# Antibody Fv design against an actinomycete helix-turn-helix protein

The target is a helix-turn-helix domain-containing protein from Actinomycetes.

Target sequence: MDELVALYGAGLSIAEVSRKFGIYTRTAAAHLVRRSVSLRQRGLALADTPEAVRLYVSGLTLVEVGLRFGVSQQAVRRAVAAAGVEIRPRGRRAKERLT

Starting Fv (heavy chain H: and light chain L:, each numbered sequentially; target residues take no prefix): VH: QVQLVQSGAEVKETGESLNISCKVSGNNFTINFVSWVRQMPGNGLEWMGRINPLRSMINYRPSFQGHVTISADKSTSTAYLQWRSLKASDTAMYYCARRGFIRRSQPENDDDYNIWGQGTMVTVSS VL: EIVMTQSPLTLPVTPGAPASISCRSSQSLQVKGGFALLDWYLQKPGQSPQLLIYLMSNRYSGVPDRFSGSGSGTDFTLKISRVEAEDVGVYYCMQSLKGGDFGQGTRLEIK

Modelled complex:
């Protein structure tokens, strides 16, 4: 199960890892805990949404913002979208030349 | 905990090159932007640009693009501001600043603050 | 580039009196959820700038509660409920929506 730990550490959610390995989410979480991996929080706290949005607007990816707050990229995506901010296309960063 | 320590004052002549530095002590150099801010004598603050050291992503204010170079060295946790050829109008105080982030849900666990360096005075004589 | 316009540029205040500083942006800094990408800084005489208010209305760590920020859209205000001698300096608003831009600064003086 070293691949499971590596994929989680690369930013995949417990649900994504569970689907990939065909196991229950509780089972995937137990594997991570047995390997001394700290589990990420499931959602972004409401109080943290403004800073998460600021970081995303500054050019960080959804994954990078999620890592700073200990949440999934999907949690960041939901918060950014709820704030009315357009989600950039995946797999490519906008140019970093801002005025 | 986190400090931004800038290189010392510089006295230069027009046309000379210059590289000034901003060393970030403590953790997390690569996850926060480092910005450079100019303050000409008797004037307000002017944002020049920033770097994300993790991916070496750089944003310039257009008026500074091509005149200065912003860079970083991850191995020494140091950001740089460089001129290829100084002008008399480059006489100013230069600050580096780190725009951290605040986790309001866990404020005790956040050591990333918005911290400013002490400034580097650059004097360019014609 | 976003033009940031402060008023007044010089603000003399009697100790203990309230003070109010205005900042306008050339385009909206508002984000849904009741906040905006606007910060306030103070530069005390002979010192580096320091953050006071972030994201329009949040006091930074260690900032006294006599400081408050408010606004919406393109119009923002920093208030000091009771000015103290240590509040002397130049106050700047700064946008963080597109890179960064500072206002011209407001010099607060004790009269």
């Amino acid at each position: 199960m070293d691949e499971l730990v590596a994929l989680y550490g690369a930013g995949l959610s417990i649900a994504e890892v569970s689907r990939k390995f065909g196991i229950y989410t509780r089972t995937a979480a137990a594997h991570l805990v047995r390997r001394s991996v700290s589990l990420r929080q499931r959602g972004l706290a409401l109080a943290d949404t403004p800073e998460a949005v600021r970081l995303y607007v500054s050019g960080l990816t959804l994954v990078e913002v999620g890592l700073r707050f200990g949440v999934s990229q999907q949690a960041v995506r939901r918060a950014v979208a709820a704030a009315g901010v357009e989600i950039r296309p995946r797999g490519r960063r906008a140019k970093e030349r801002l005025t | 905990q986190v400090q931004l320590v800038q290189s010392g004052a510089e006295v230069k002549e027009t046309g000379e090159s210059l590289n000034i530095s901003c060393k970030v002590s403590g953790n997390n150099f690569t996850i926060n932007f480092v910005s450079w801010v100019r303050q000409m004598p008797g004037n307000g603050l002017e944002w020049m640009g920033r770097i994300n050291p993790l991916r070496s992503m750089i944003n310039y204010r257009p008026s500074f693009q091509g005149h200065v170079t912003i860079s970083a060295d991850k191995s020494t946790s140091t950001a740089y501001l460089q001129w290829r050829s100084l002008k008399a109008s480059d006489t100013a105080m230069y600050y580096c600043a780190r725009r951290g982030f605040i986790r309001r849900s866990q404020p005790e666990n956040d050591d990333d603050y918005n911290i400013w360096g002490q400034g580097t005075m650059v004097t360019v004589s014609s | 580039e976003i033009v940031m316009t402060q008023s007044p540029l010089t603000l003399p205040v009697t100790p203990g009196a309230p003070a109010s500083i205005s900042c306008r942006s050339s385009q909206s800094l508002q984000v849904k959820g009741g906040f905006a990408l606007l910060d306030w800084y103070l530069q005390k005489p002979g010192q580096s700038p320091q953050l006071l208010i972030y994201l329009m209305s949040n006091r930074y760590s260690g900032v006294p509660d006599r400081f408050s920020g408010s606004g919406s859209g393109t119009d923002f205000t920093l208030k000091i409920s009771r000015v103290e001698a240590e509040d002397v300096g130049v106050y700047y608003c700064m946008q963080s929506l597109k890179g960064g831009d500072f206002g011209q600064g407001t010099r607060l003086e004790i009269k």

All structures and effects on binding described here come from computation, not from experiment.

## Step 1: H:Phe33Pro and H:Arg50Gly

In the starting design, the first template, H:Phe33 rests against Ser58 and Leu60, while H:Arg50 hydrogen-bonds to the Ser58 backbone. Together the swaps are predicted to diminish binding sharply. No reliable complex emerges. Both remove bulk near Ser58, but their effects cannot be separated.

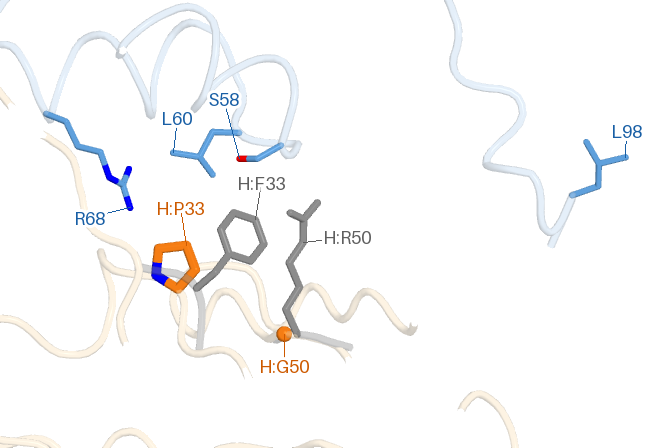
H:Phe33Pro and H:Arg50Gly with Ser58, Leu60, Arg68 and Leu98, showing old side chains in gray, new ones in orange and target residues in blue. Here and below, any dashes link polar atoms that lie close in one sampled model; the text counts only contacts that most of the models share.

## Step 2: H:Arg104Leu

H:Arg104, in CDR-H3, touches Ala47 and hydrogen-bonds to Asp48 through its own backbone. The swap is expected to hurt. Leucine keeps these contacts, but the pose shifts. H:Phe101 reaches Glu51, among other gains, while the hydrogen bonds from H:Arg50 to Ser58 and from H:Gly100 to Arg54 disappear. The cost may therefore arise away from the swapped residue.

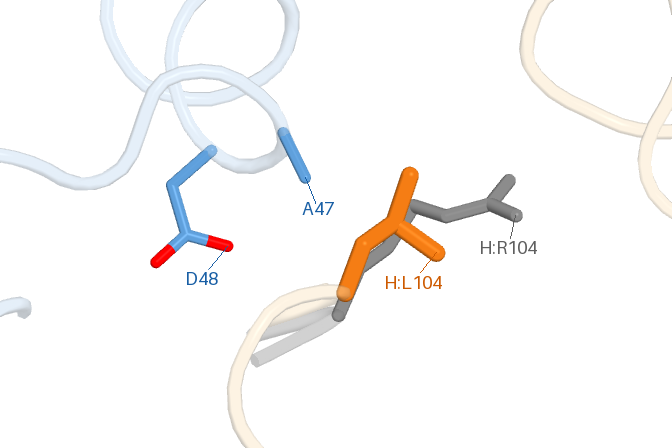
H:Arg104Leu beside Ala47 and Asp48.

## Step 3: H:Phe101Tyr

The H:Phe101 ring lies against Leu55, Arg68 and Phe69. Predicted binding is essentially unchanged, and phenylalanine stays. Tyrosine meets the same residues, suggesting that the ring does the work and the hydroxyl adds little.

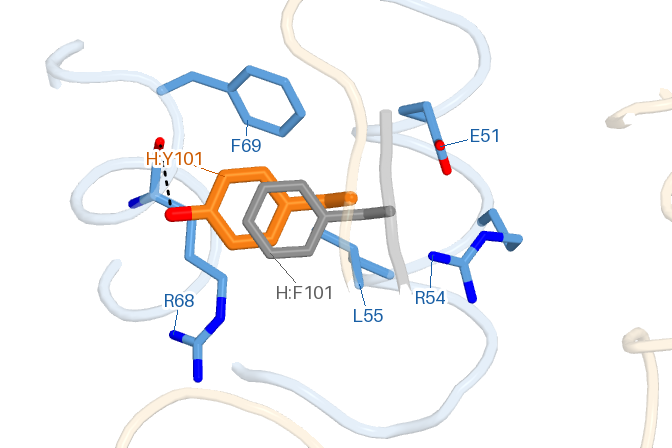
H:Phe101Tyr among Glu51, Arg54, Leu55, Arg68 and Phe69.

## Step 4: H:Arg55Ile and H:Phe101Asp

H:Arg55, in CDR-H2, forms a salt bridge with Glu64 and sits near the like-charged Arg93. H:Phe101 covers Leu55, Arg68 and Phe69. The predicted effect is strongly negative, and the variant has no dependable pose. Losing the salt bridge and placing a carboxylate on a largely nonpolar patch are both plausible causes.

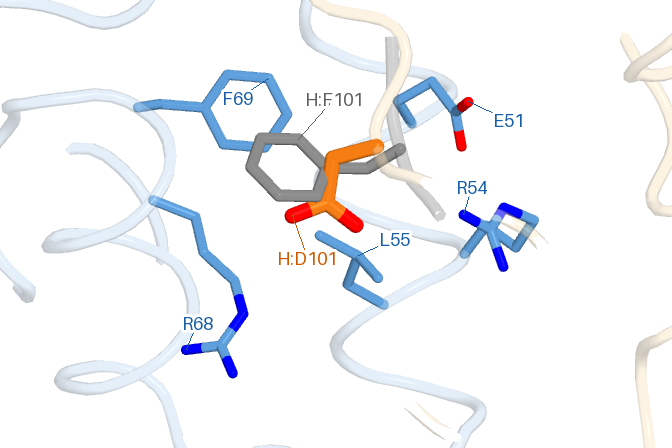
H:Phe101Asp, laid onto the template's pose, with Glu51, Arg54, Leu55, Arg68 and Phe69.

## Step 5: L:Lys32Met

L:Lys32, in CDR-L1, contacts Ala83 and Gly84 and shares a backbone-to-backbone hydrogen bond with Ala83. Methionine is predicted to diminish binding. It settles against Thr49 and Pro50 instead, while L:Val31 leaves Ala83 and L:Phe35 leaves Val53. The nonpolar side chain may draw the loop away from its anchor, a loss that new heavy-chain contacts apparently do not offset.

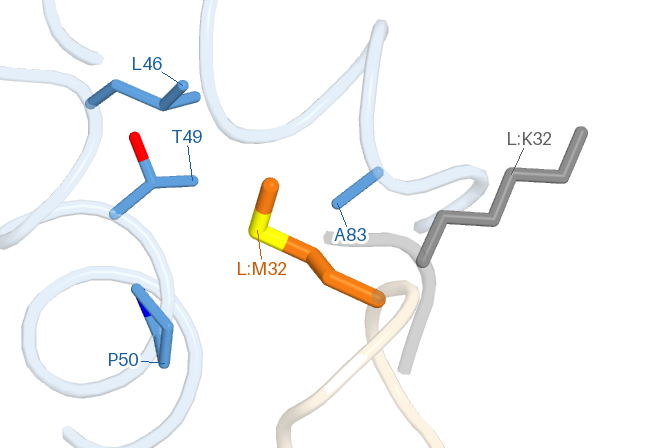
L:Lys32Met with Leu46, Thr49, Pro50 and Ala83, the old binder laid onto the new pose.

## Step 6: H:Arg99Lys

H:Arg99, in CDR-H3, lies against Arg54 despite their matching charges. This conservative swap is expected to hurt severely. The variant cannot be placed on the target with confidence. Flat guanidinium groups can stack on one another, so lysine may retain the repulsion while losing a compensating fit.

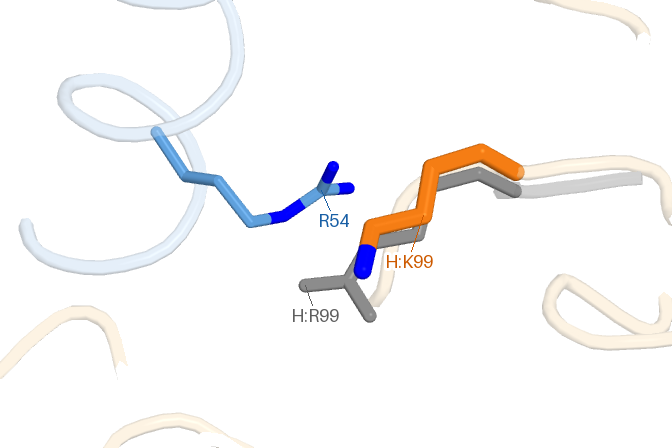
H:Arg99Lys beside Arg54, the variant laid onto the template's pose.

## Step 7: H:Arg50Glu and L:Leu97Ala

H:Arg50 hydrogen-bonds to the Ser58 backbone, and L:Leu97, in CDR-L3, only grazes Val57. The pair has a negative predicted effect and leaves the pose uncertain. Glutamate cannot normally donate a hydrogen bond to a backbone carbonyl, which could explain the result, although the smaller alanine may also contribute.

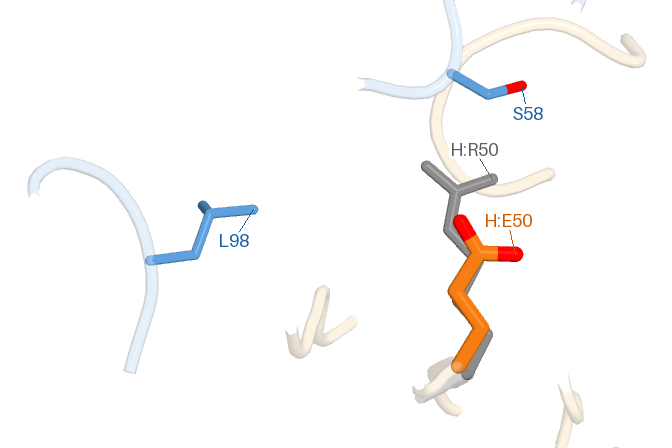
H:Arg50Glu with Ser58 and Leu98.

## Step 8: H:Asn52Tyr and H:Arg104Leu

H:Asn52, in CDR-H2, makes only marginal contact with Leu60, while H:Arg104 meets Ala47 and Asp48. The combination is predicted to boost binding and becomes the template.

H:Tyr52 extends over Leu60 and Glu64, and H:Leu104 preserves the arginine's contacts. Elsewhere, H:Arg55 gains a hydrogen bond to the Gly59 backbone and H:Phe101 reaches Glu51, while L:Val31 loses Ala83 and L:Tyr54 loses Glu51. Because the leucine alone is unfavorable in step 2, the tyrosine probably supplies the gain by covering surface that asparagine hardly reaches.

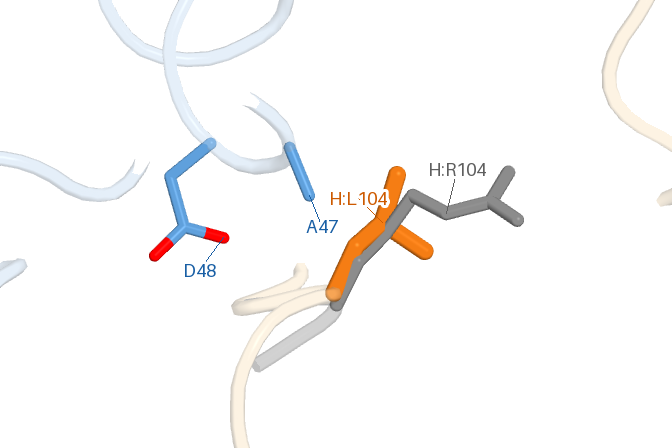
H:Arg104Leu next to Ala47 and Asp48.

## Step 9: H:Phe33Tyr

H:Phe33, in CDR-H1, sits against Ser58 and Leu60. The swap is predicted to be neutral and is not kept. Tyrosine retains the packing and adds a hydrogen bond to the Ser58 backbone, which may merely repay the cost of taking its hydroxyl out of water.

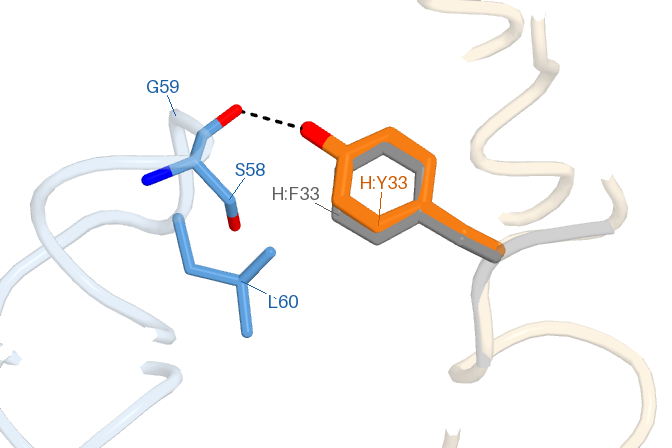
H:Phe33Tyr with Ser58, Gly59 and Leu60, the old binder laid onto the new pose.

## Step 10: H:Gly100Arg

H:Gly100 hydrogen-bonds to Arg54 through its backbone. Arginine is expected to help, and it enters the template. The backbone bond persists and the side chain finds no new partner, so the contacts do not explain the gain. Replacing a flexible glycine might steady CDR-H3.

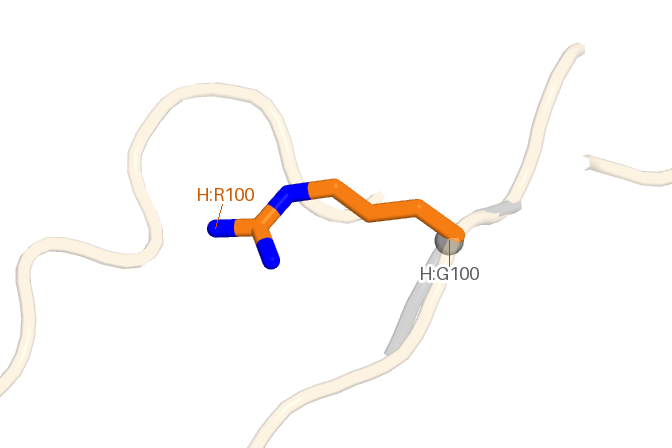
H:Gly100Arg, with no target residue close enough to be drawn.

## Step 11: H:Arg99Tyr

H:Arg99 still lies alongside Arg54. The predicted effect of tyrosine is negative. Its ring stays against Arg54 and its hydroxyl bonds to Glu51. Arg54 gains a salt bridge with L:Asp39 and a hydrogen bond with L:Ser96, but loses its bond to the H:Arg100 backbone. Taken with step 6, this suggests that neither positive charge nor a flat group alone reproduces arginine's fit.

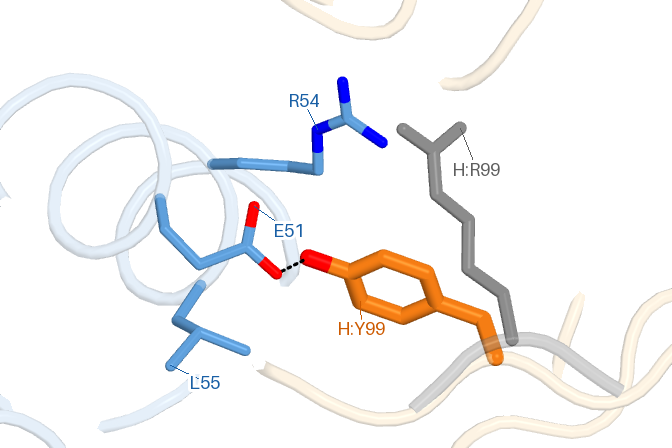
H:Arg99Tyr with Glu51, Arg54 and Leu55.

## Step 12: H:Ser105Ile

H:Ser105 hydrogen-bonds to Asp48 through both its backbone and its hydroxyl. Isoleucine is predicted to diminish binding greatly. It contacts Ala45 and Ala47 instead. H:Arg103 forms a salt bridge with Asp48, but H:Arg100 loses its bond to Arg54 and H:Tyr113 no longer rests against Glu51. The small polar serine likely anchors the loop in a way that a branched hydrocarbon cannot.

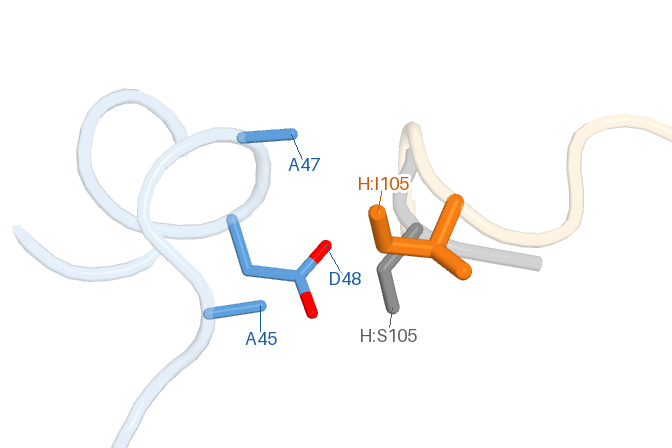
H:Ser105Ile with Ala45, Ala47 and Asp48.

## Step 13: L:Val31Phe

In the current template, L:Val31 touches Val53. Phenylalanine is predicted to boost binding and is carried forward. The ring spans Val53, Ala83 and Val85, and L:Phe35 also reaches Ala83. Farther away, H:Tyr52 gains a hydrogen bond to Glu64, and H:Arg103 gains one to the Arg68 backbone. Fuller coverage of the nonpolar patch probably seats the whole Fv better.

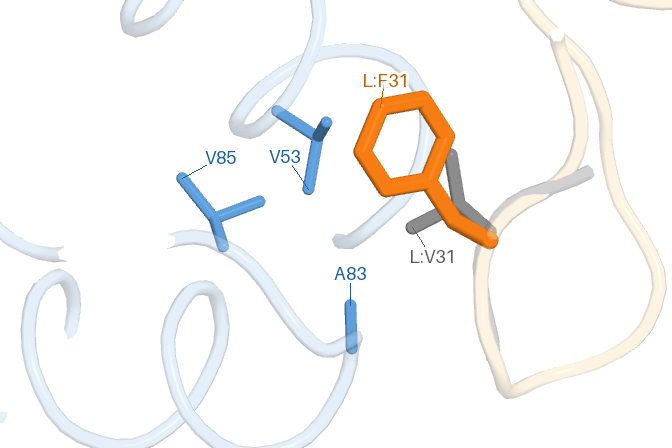
L:Val31Phe against Val53, Ala83 and Val85.

## Step 14: H:Ile102Leu

H:Ile102 leans on Glu51 and bonds to it through the backbone. Little change in binding is predicted, so isoleucine remains. Leucine keeps the hydrogen bond but not the packing, and H:Phe101 trades Glu51 for Phe69. The backbone seems to matter more here than the choice between these isomers.

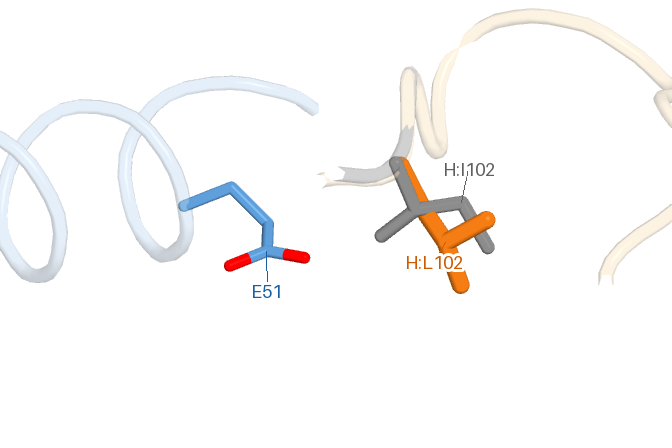
H:Ile102Leu beside Glu51.

## Step 15: H:Tyr52Gly

H:Tyr52 now covers Leu60 and Glu64 and hydrogen-bonds to Glu64 and Arg68. Removing its side chain is expected to hurt. Glycine makes no lasting target contact, and the bond from H:Arg100 to Arg54 is lost. H:Leu54 and H:Met57 move onto Glu64 and Leu60, respectively, but appear to be incomplete substitutes, consistent with the role inferred for tyrosine in step 8.

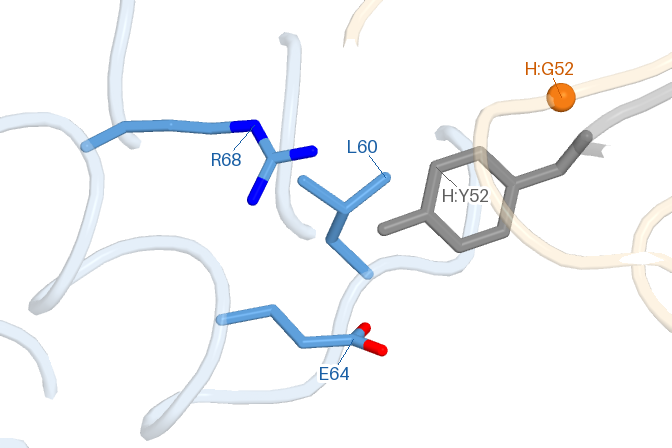
H:Tyr52Gly with Leu60, Glu64 and Arg68.

## Step 16: L:Ser96Thr

L:Ser96, in CDR-L3, is in faint contact with Arg54, Val57 and Ser58. Predicted binding stays about level, and serine is retained. Threonine only brushes Arg54 and Val57, while H:Ile102 loses its packing against Glu51. The extra methyl group apparently finds little to engage.

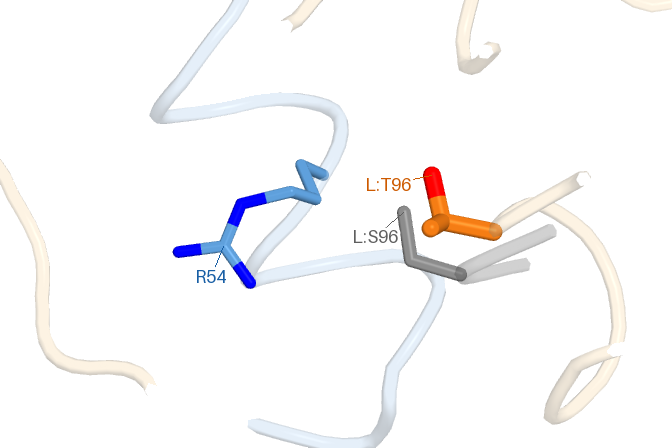
L:Ser96Thr near Arg54.

## Final design and target preferences

The best design is the template from step 13, carrying H:Asn52Tyr, H:Gly100Arg, H:Arg104Leu and L:Val31Phe. Its interface is modelled with confidence, and it is predicted to bind far better than the starting Fv.

Final Fv: VH: QVQLVQSGAEVKETGESLNISCKVSGNNFTINFVSWVRQMPGNGLEWMGRIYPLRSMINYRPSFQGHVTISADKSTSTAYLQWRSLKASDTAMYYCARRRFIRLSQPENDDDYNIWGQGTMVTVSS VL: EIVMTQSPLTLPVTPGAPASISCRSSQSLQFKGGFALLDWYLQKPGQSPQLLIYLMSNRYSGVPDRFSGSGSGTDFTLKISRVEAEDVGVYYCMQSLKGGDFGQGTRLEIK

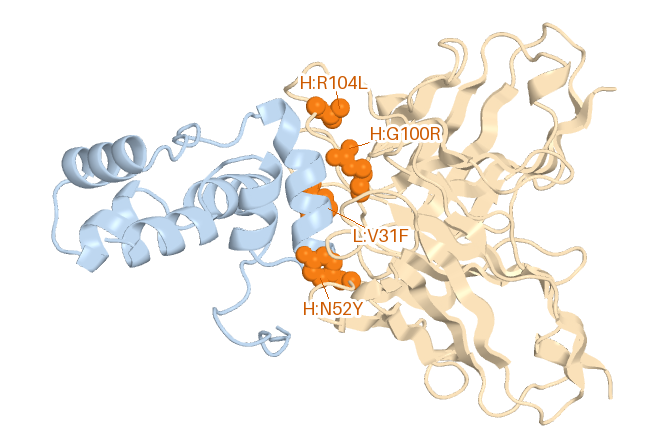
The final complex, with the target in pale blue, the binder in pale orange and side chains that differ from the start as orange spheres.

The predictions favor aromatic rings on the target's exposed nonpolar patches. Phenylalanine at L:31 covers Val53, Ala83 and Val85, and tyrosine at H:52 covers Leu60 while bonding to Glu64 and Arg68. Either phenylalanine or tyrosine serves at H:33, against Ser58 and Leu60, and at H:101, against Leu55 and Arg68.

They also favor specific polar anchors: serine at H:105 for Asp48, arginine at H:99 beside Arg54, and lysine at L:32, whose backbone pairs with Ala83. Arginine is preferred to glycine at H:100, for reasons that remain unclear. The arginines at H:50, facing Ser58, and H:55, facing Glu64, appear worth keeping, although each is replaced only in paired swaps. Leucine at H:104 has no demonstrated benefit of its own.

The changes to avoid, according to the predictions, are nonpolar replacements at H:105 and L:32, lysine or tyrosine at H:99, and loss of the ring at H:52. Acidic residues at H:50 and H:101 and proline at H:33 are also suspect, on less direct evidence. Several unfavorable variants gain contacts while losing the backbone hydrogen bond from H:100 to Arg54, so added contact seems most useful when the existing anchors stay in place.